Researcher: An arginine in a helix, just after a methionine and a glycine, marks this site on a rhodanese domain-containing protein from Neopterygii.

The target sequence is: MASTDNVITYDELKALLQKSSSLVIDVRNKEEVEKGAIPGTIHIPVHTVEAELNLDPAAFQAKYGVRKPALDAPDLIFHCQMGRRGGDATTKARGLGFQNARNYAGGYKEWSEKEGK

The starting antibody Fv is: VH: QVQLVQSGAEVKKPGASVKVSCKASGYTFTSYDMNWMRQAPGQGLEWMGWILTESGSATYADKFQGRVTFTLDTSISTAYMELSRLRSDDTAVYYCARADGLDGHELDYWGQGTLVTVSS VL: DVVMTQSPLSLPVTLGQPASISCRSSQSLASSTIKSVLHWYLQKPGQSPQLLIYLISKRASGVPDRFSGSGSGTDFTLKISRVEAEDVGVYYCMQSGPFSDTFGQGTKLEIK

Folding the sequences together gives this model.
Amino acid sequence: MASTDNVITYDELKALLQKSSSLVIDVRNKEEVEKGAIPGTIHIPVHTVEAELNLDPAAFQAKYGVRKPALDAPDLIFHCQMGRRGGDATTKARGLGFQNARNYAGGYKEWSEKEGK
Amino acid sequence: QVQLVQSGAEVKKPGASVKVSCKASGYTFTSYDMNWMRQAPGQGLEWMGWILTESGSATYADKFQGRVTFTLDTSISTAYMELSRLRSDDTAVYYCARADGLDGHELDYWGQGTLVTVSS
Amino acid sequence: DVVMTQSPLSLPVTLGQPASISCRSSQSLASSTIKSVLHWYLQKPGQSPQLLIYLISKRASGVPDRFSGSGSGTDFTLKISRVEAEDVGVYYCMQSGPFSDTFGQGTKLEIK
Repeated sequence: MASTDNVITYDELKALLQKSSSLVIDVRNKEEVEKGAIPGTIHIPVHTVEAELNLDPAAFQAKYGVRKPALDAPDLIFHCQMGRRGGDATTKARGLGFQNARNYAGGYKEWSEKEGK
Repeated sequence: QVQLVQSGAEVKKPGASVKVSCKASGYTFTSYDMNWMRQAPGQGLEWMGWILTESGSATYADKFQGRVTFTLDTSISTAYMELSRLRSDDTAVYYCARADGLDGHELDYWGQGTLVTVSS
Repeated sequence: DVVMTQSPLSLPVTLGQPASISCRSSQSLASSTIKSVLHWYLQKPGQSPQLLIYLISKRASGVPDRFSGSGSGTDFTLKISRVEAEDVGVYYCMQSGPFSDTFGQGTKLEIK
């Protein structure tokens, strides 16, 4: 049974996106992101998430333009379209030691509906 | 034309394993995830789990955790389900069905089903 | 886990009359933590299941407009405005969420 204590809500995500210390990662494929994305997120397709989180901090910063999160970062969030790939990415990140990684399970589908898109 | 073609019927003894294949055609295999269901004779549909075709990560229903394994061979657009330590109550028709990875995960195309009979 | 409960389990209907099938979830599918959607499937005698309604109310390709779906929260309904002989079979609701898919028990529709 998947745990729900690693899931955040739309309202929680909206608040986190205002914080400069948060990192929200869209794990959808490139085509999906080109059709629309949550503002303020970075894009790392789900099949590459483990490799990208293993980059050293300087390489991560150079590639994504943001600081690589610390292992204990409280506001590391993954999302996809409807939560499945985001959950997979969250599990993989926790397996790498990102102990507070969470899934925005509502995904871009929920976000776009609530934002009126 | 989207098609999911499953391997043929199997007869197994208790304690054995079975591996059912599901070959996809007519679409980009990694754009849709694969789900496995079963249906015992005269019973309803039971979800067994899914495998994310983009990453190869599987999720299993609690009832099957530890006995079922999903795998992929993307070079031939094929998904596999292996169920081990078979019991007589594993007798069922097993189905694969693809899920739309870009929308509501509806199971829009189903395989023809594979009857697995477990008898002593 | 989200449990889906259908009613009735057996539904004899006169040809040409309406039919209604209820599906209730153990938790709201709009919950902020499990964010799930609902689909309906039909399994005609001797066949694999086929998608009928997705995302609560959208008809799958080739599904006649006499089929409609509605609902929210915990309560969902499939309606057939006029039952035809080809509608015989077992109807399943299914929630699809980030953690699992869960089927209802099925509703067997038959012509009386």

Modeller: That arginine is R84. Target residues take no prefix, while H: and L: mark the antibody's heavy and light chains, each numbered sequentially. All structures and binding changes here are computed predictions, not observations.

Researcher: With W to A at position H:50 and S to Y at H:57, where does the variant stand against the start?

Modeller: Behind it in predicted binding, so the start remains the running best. These CDR-H2 mutations remove one aromatic ring and add another, but neither design docks reliably enough for contacts to explain the result.

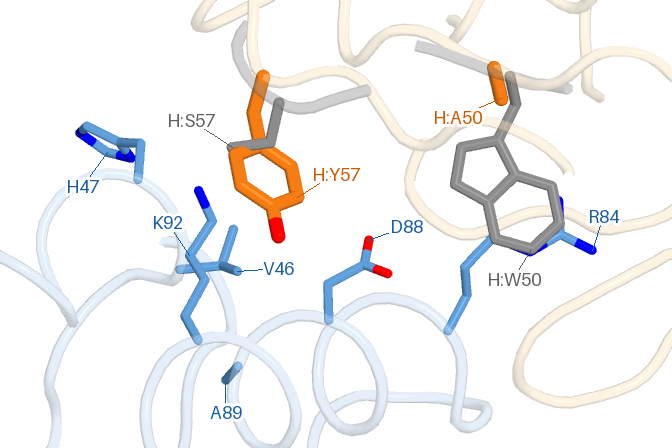
W to A at H:50 and S to Y at H:57 appear near R84, D88 and K92, with the old binder overlaid on the new pose, old side chains gray, new ones orange and target residues blue. Dashes in these pictures mark polar contacts in a single prediction; the discussion ignores those that don't recur across predictions.

Researcher: Which way does binding move with L to V at H:52, S to T at H:57 and L to I at L:55?

Modeller: Downward, by prediction. All three add branching near the backbone, in CDR-H2 or CDR-L2. The binding geometry remains uncertain, so the cause does too.

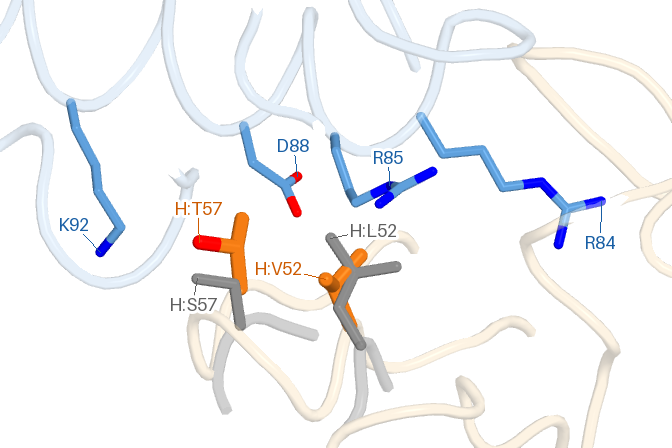
L to V at H:52 and S to T at H:57 appear with R84, R85, D88 and K92.

Researcher: How would binding shift with N to H at position H:35?

Modeller: It is predicted to weaken. A ring replaces an amide in CDR-H1, again without a dependable complex to interpret.

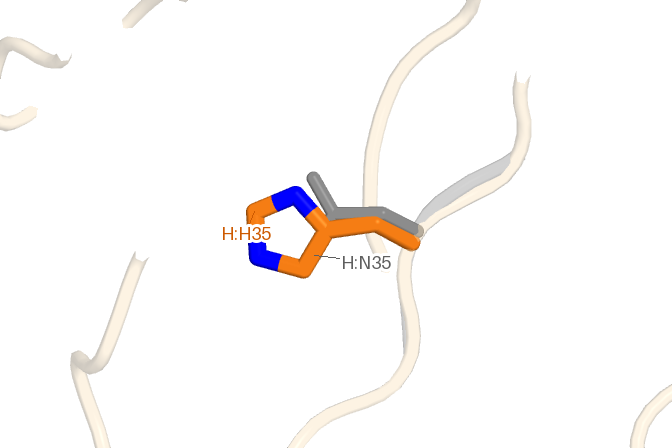
N to H at H:35 is shown with the old binder overlaid on the new pose and no target residue close enough to draw.

Researcher: Where does G to N at position L:97 stand?

Modeller: Ahead in predicted binding, and it becomes the running best. The complex now has a credible pose, in which this CDR-L3 residue hydrogen-bonds to R84 through its own backbone. Asparagine is less flexible than glycine, so it may help by holding the loop in a suitable shape.

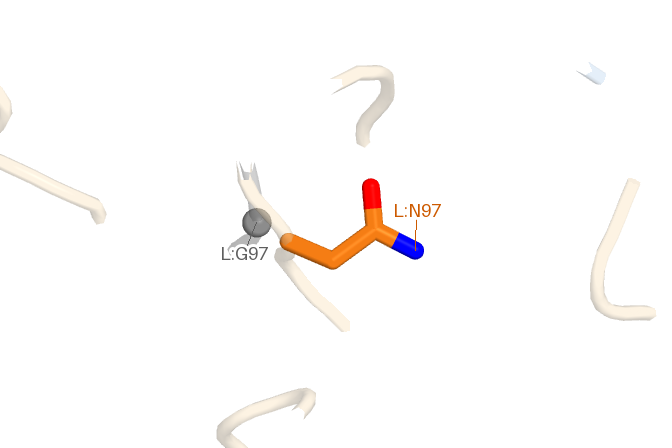
G to N at L:97 is shown without target residues.

Researcher: Which way does binding go with G to D at H:104, K to L at L:35 and S to T at L:96?

Modeller: Sharply downward in the prediction, and the pose becomes unreliable. Beforehand, L:S96 and the backbone of H:G104 hydrogen-bond to R84, while L:K35 forms a salt bridge with E110, despite lying near K114. Leucine cannot keep that bridge, and the other mutations may disturb the loops around R84, but their effects cannot be separated.

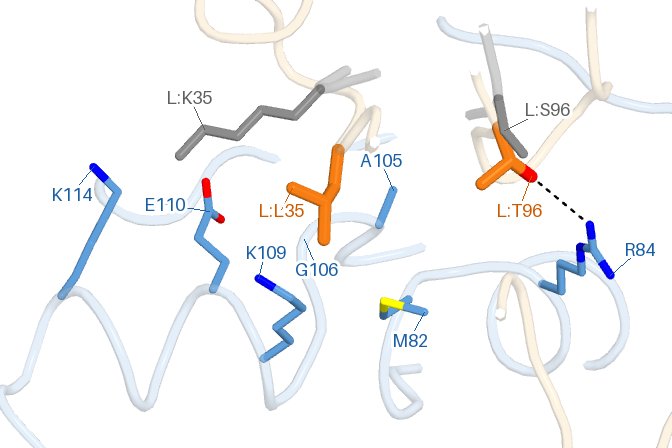
K to L at L:35 and S to T at L:96 appear with R84, E110 and K114.

Researcher: What would P to Y at position L:98 do?

Modeller: It is expected to weaken binding greatly. The proline rests against G83, whereas the tyrosine variant has no trustworthy placement. A large aromatic ring may fit poorly so near the target's backbone.

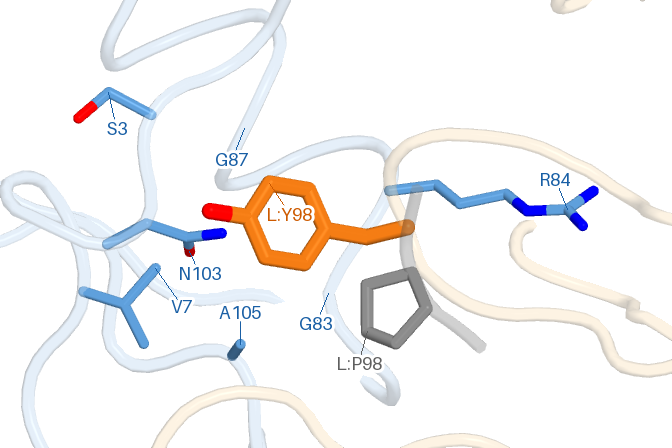
P to Y at L:98 appears with G83, R84 and A105.

Researcher: Where does S to T at position H:57 stand on its own?

Modeller: About level with the running best in predicted binding, so serine stays. Threonine keeps the hydrogen bond to D88 and adds packing against it. The shared hydroxyl seems to matter more than the extra methyl.

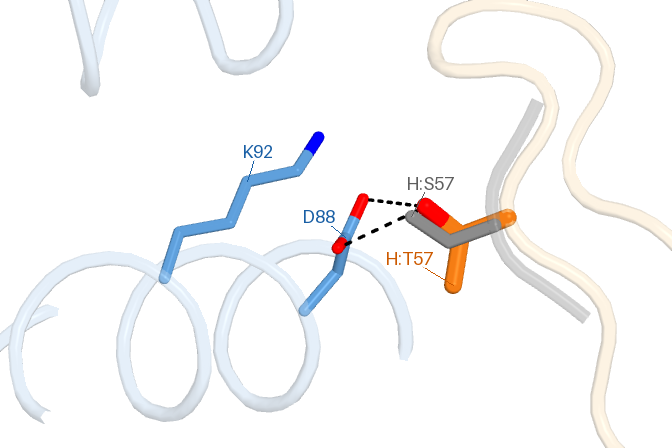
S to T at H:57 appears with D88 and K92.

Researcher: Which direction does binding take with S to E at position H:55?

Modeller: Steeply downward, as modelled. H:S55 also hydrogen-bonds to D88, and with glutamate the pose becomes uncertain. Placing a longer, negatively charged side chain beside that aspartate probably causes repulsion or crowding.

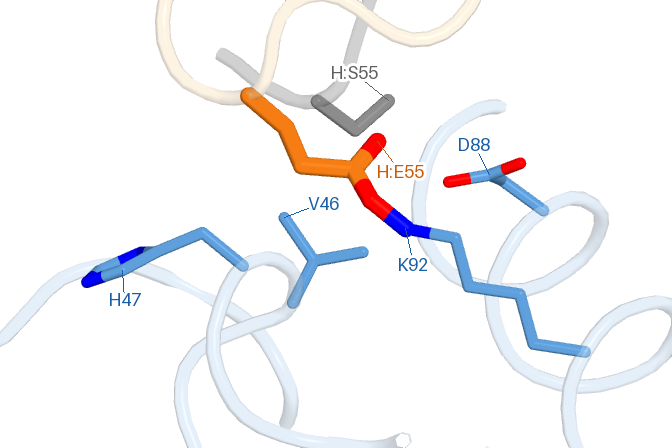
S to E at H:55 appears with V46, H47, D88 and K92.

Researcher: How would binding respond to L to F at H:52, S to D at H:55 and F to I at L:99?

Modeller: It is predicted to weaken greatly, with no reliable pose. In the running best, H:L52 lies against R84 and D88, and L:F99 against A2 and V7. Both change shape here, while an acid again replaces the serine bonded to D88. Repulsion would fit the previous round, though any of the three could contribute.

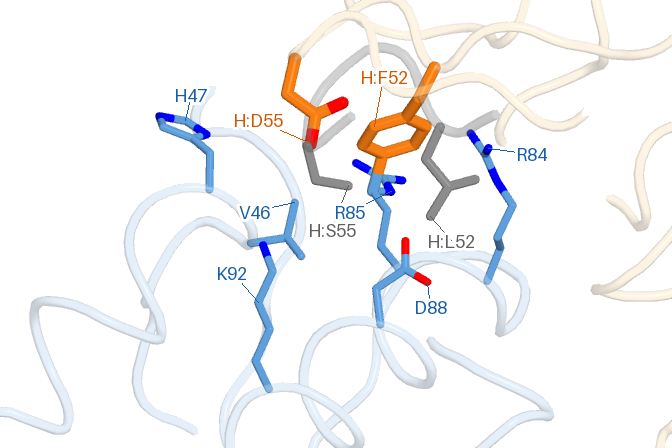
L to F at H:52 and S to D at H:55 appear with R84, R85 and D88.

Researcher: Where does S to E at position H:57 rank?

Modeller: Far behind the running best in predicted binding. Serine's hydrogen bond to D88 gives way to an uncertain pose. Since threonine is tolerated here, glutamate's charge or length is the likely problem, even with the positive K92 nearby.

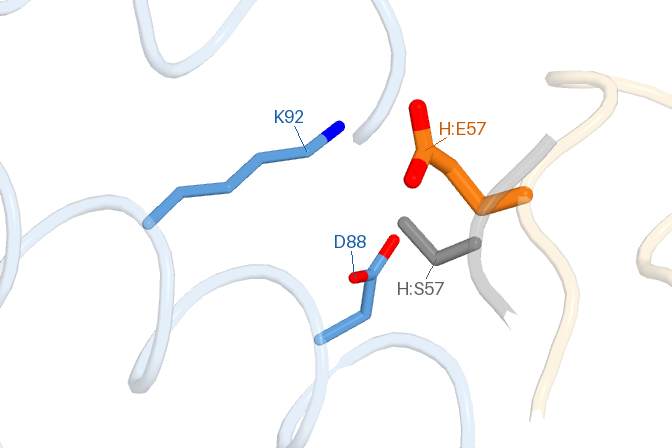
S to E at H:57 appears with D88 and K92.

Researcher: Which way does binding move with G to I at position H:101?

Modeller: Strongly upward, by prediction, and the mutation is kept. Glycine makes no consistent contact, and isoleucine only grazes Q81, M82 and R85, but its CDR-H3 neighbours rearrange. H:L102 trades packing on R85 for a backbone hydrogen bond to Q81, and H:D103 loses its bonds to the backbones of Q81 and M82. H:S55 also gains contact with V46. Loop reshaping may explain more than isoleucine's own light contacts do.

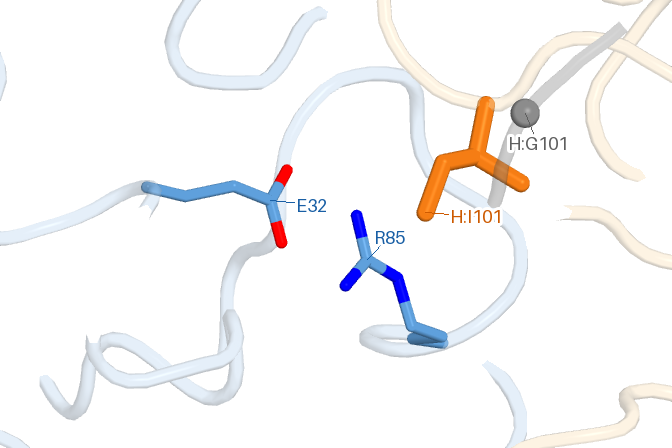
G to I at H:101 appears with E32 and R85.

Researcher: How would binding shift with H to Y at H:105, S to L at L:31 and P to I at L:98?

Modeller: It is expected to strengthen, and all three carry forward. Like the histidine, H:Y105 lies against M82 and R84, but its hydrogen bonding now spans the backbone of M82, G83 and R84. L:I98 keeps the G83 contact and reaches A105, while neither residue at L:31 steadily touches the target.

Elsewhere, H:E54 gains packing with H47 and H:I101 with R85, as H:L52 loses R85 and L:T33 loses V7. The contacts point toward the tyrosine and isoleucine, but neither is isolated.

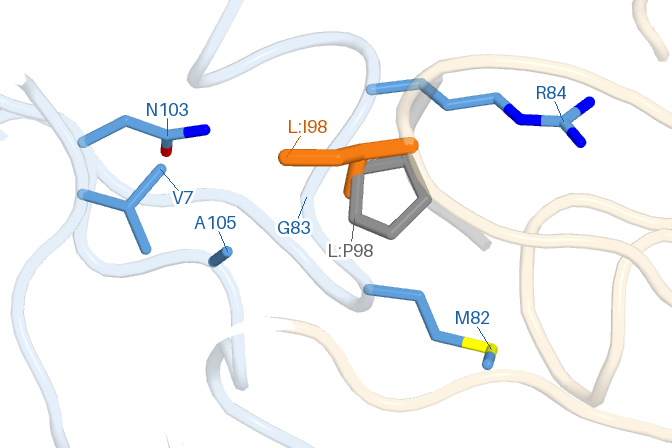
P to I at L:98 appears with G83, R84 and A105.

Researcher: Where does the variant with E to V at H:54 and G to I at H:104 stand?

Modeller: Behind the running best, as computed. Valine offers packing against V46 and R85 but gives up glutamate's salt bridge to R85 and hydrogen bond to H47. H:I104 adds only a glancing contact with K109 to glycine's with M82. The contact of H:S55 with V46 and the bond from H:L102 to Q81 also disappear. Lost charge pairing is a plausible cause, though either mutation could be responsible.

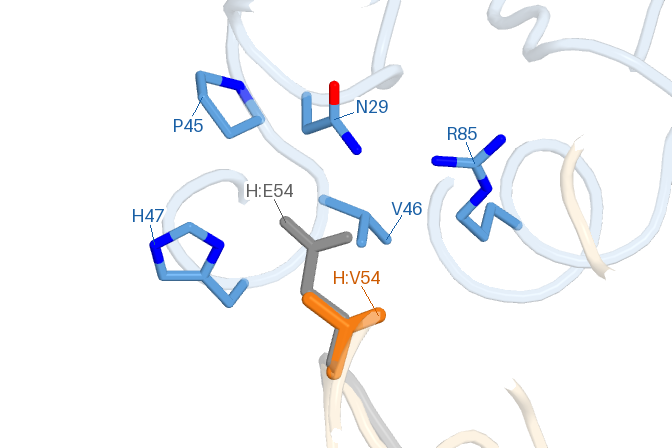
E to V at H:54 appears with V46, H47 and R85.

Researcher: Which way does binding go with L to S at L:31 and V to F at L:37?

Modeller: Upward in the prediction, giving a new running best. In CDR-L1, L:31 returns to serine and still makes no steady contact. Valine at L:37 scarcely reaches M82, whereas phenylalanine settles against M82 and K109, possibly filling a gap. H:D103 gains a salt bridge with K109 and L:T33 meets T4, although H:E54 leaves H47 and approaches the like-charged E32. The gain belongs to the pair of mutations.

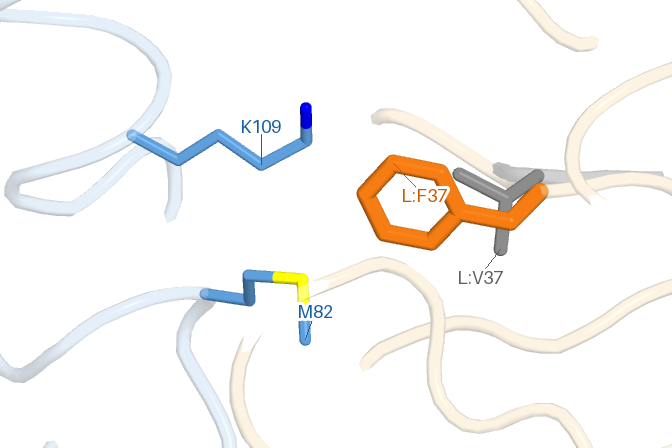
V to F at L:37 appears with M82 and K109.

Researcher: What would happen with S to M at H:55, S to Q at H:57 and F to E at L:37?

Modeller: Predicted binding would weaken greatly. The longer CDR-H2 side chains both touch D88 but no longer hydrogen-bond to it, although H:Q57 keeps a bond to K92. L:E37 trades aromatic packing for a salt bridge with K109. H:L52 also loses R84, and H:E54 its bridge to R85. The new charge pair apparently cannot cover these losses.

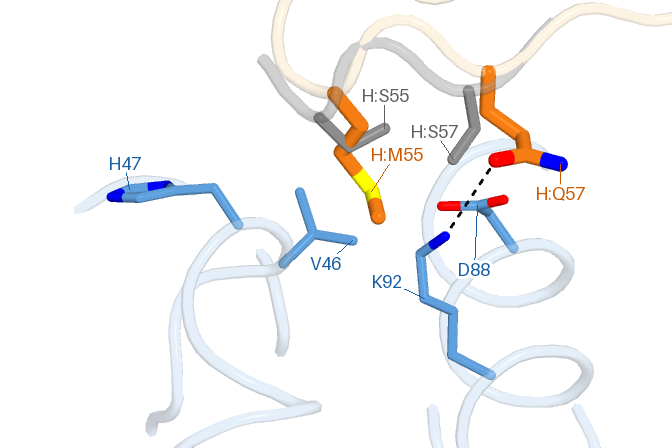
S to M at H:55 and S to Q at H:57 appear with V46, D88 and K92.

Researcher: Where does S to P at position L:96 stand?

Modeller: Roughly level in predicted binding, so serine stays. In this design, either residue only brushes R84. L:I98 gains packing on R84, perhaps offsetting the loss of the H:D103 bridge to K109 and the L:T33 contact with T4.

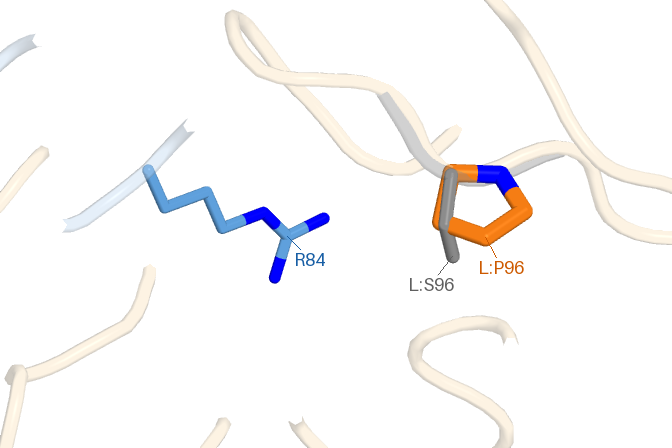
S to P at L:96 appears with R84.

Researcher: Which design is best overall?

Modeller: The one carrying G to I at H:101, H to Y at H:105, V to F at L:37, G to N at L:97 and P to I at L:98. It has a confidently modelled interface and is predicted to bind far better than the start.

Its sequence is: VH: QVQLVQSGAEVKKPGASVKVSCKASGYTFTSYDMNWMRQAPGQGLEWMGWILTESGSATYADKFQGRVTFTLDTSISTAYMELSRLRSDDTAVYYCARADILDGYELDYWGQGTLVTVSS VL: DVVMTQSPLSLPVTLGQPASISCRSSQSLASSTIKSFLHWYLQKPGQSPQLLIYLISKRASGVPDRFSGSGSGTDFTLKISRVEAEDVGVYYCMQSNIFSDTFGQGTKLEIK

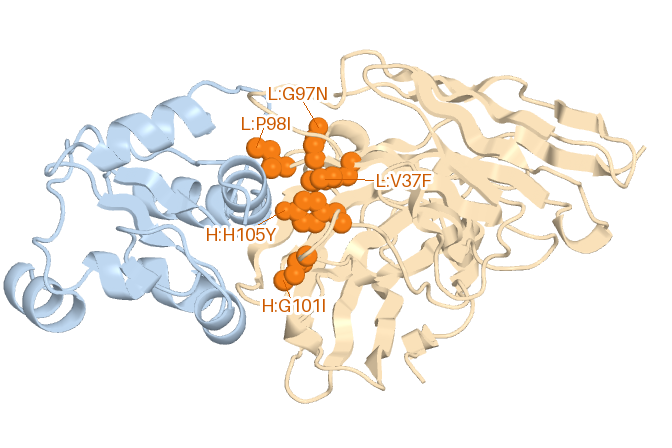
The whole final complex shows the target in pale blue, the binder in pale orange and the side chains that differ from the start as orange spheres.

Researcher: What does this target want from a binder?

Modeller: The predictions favor surrounding R84, with H:W50, H:L52 and H:Y105 packed against it, a backbone hydrogen bond from L:N97 and a salt bridge from L:D101. The clearest single gains come from replacing glycines with L:N97 and H:I101, probably through loop shape.

They also favor hydrophobic cover nearby: aromatics at H:105 and L:37 against M82, and isoleucine at L:98 against G83 and A105. L:T33, L:I34 and L:F99 cover the target's N-terminal stretch. Acids suit H:54 and H:103, opposite R85 and K109, while D88 calls for small hydroxyl side chains at H:55 and H:57.

They argue against acids at those two serines, against tyrosine at L:98 and, more tentatively, against trading the polar bonds to D88 and R85 for packing alone.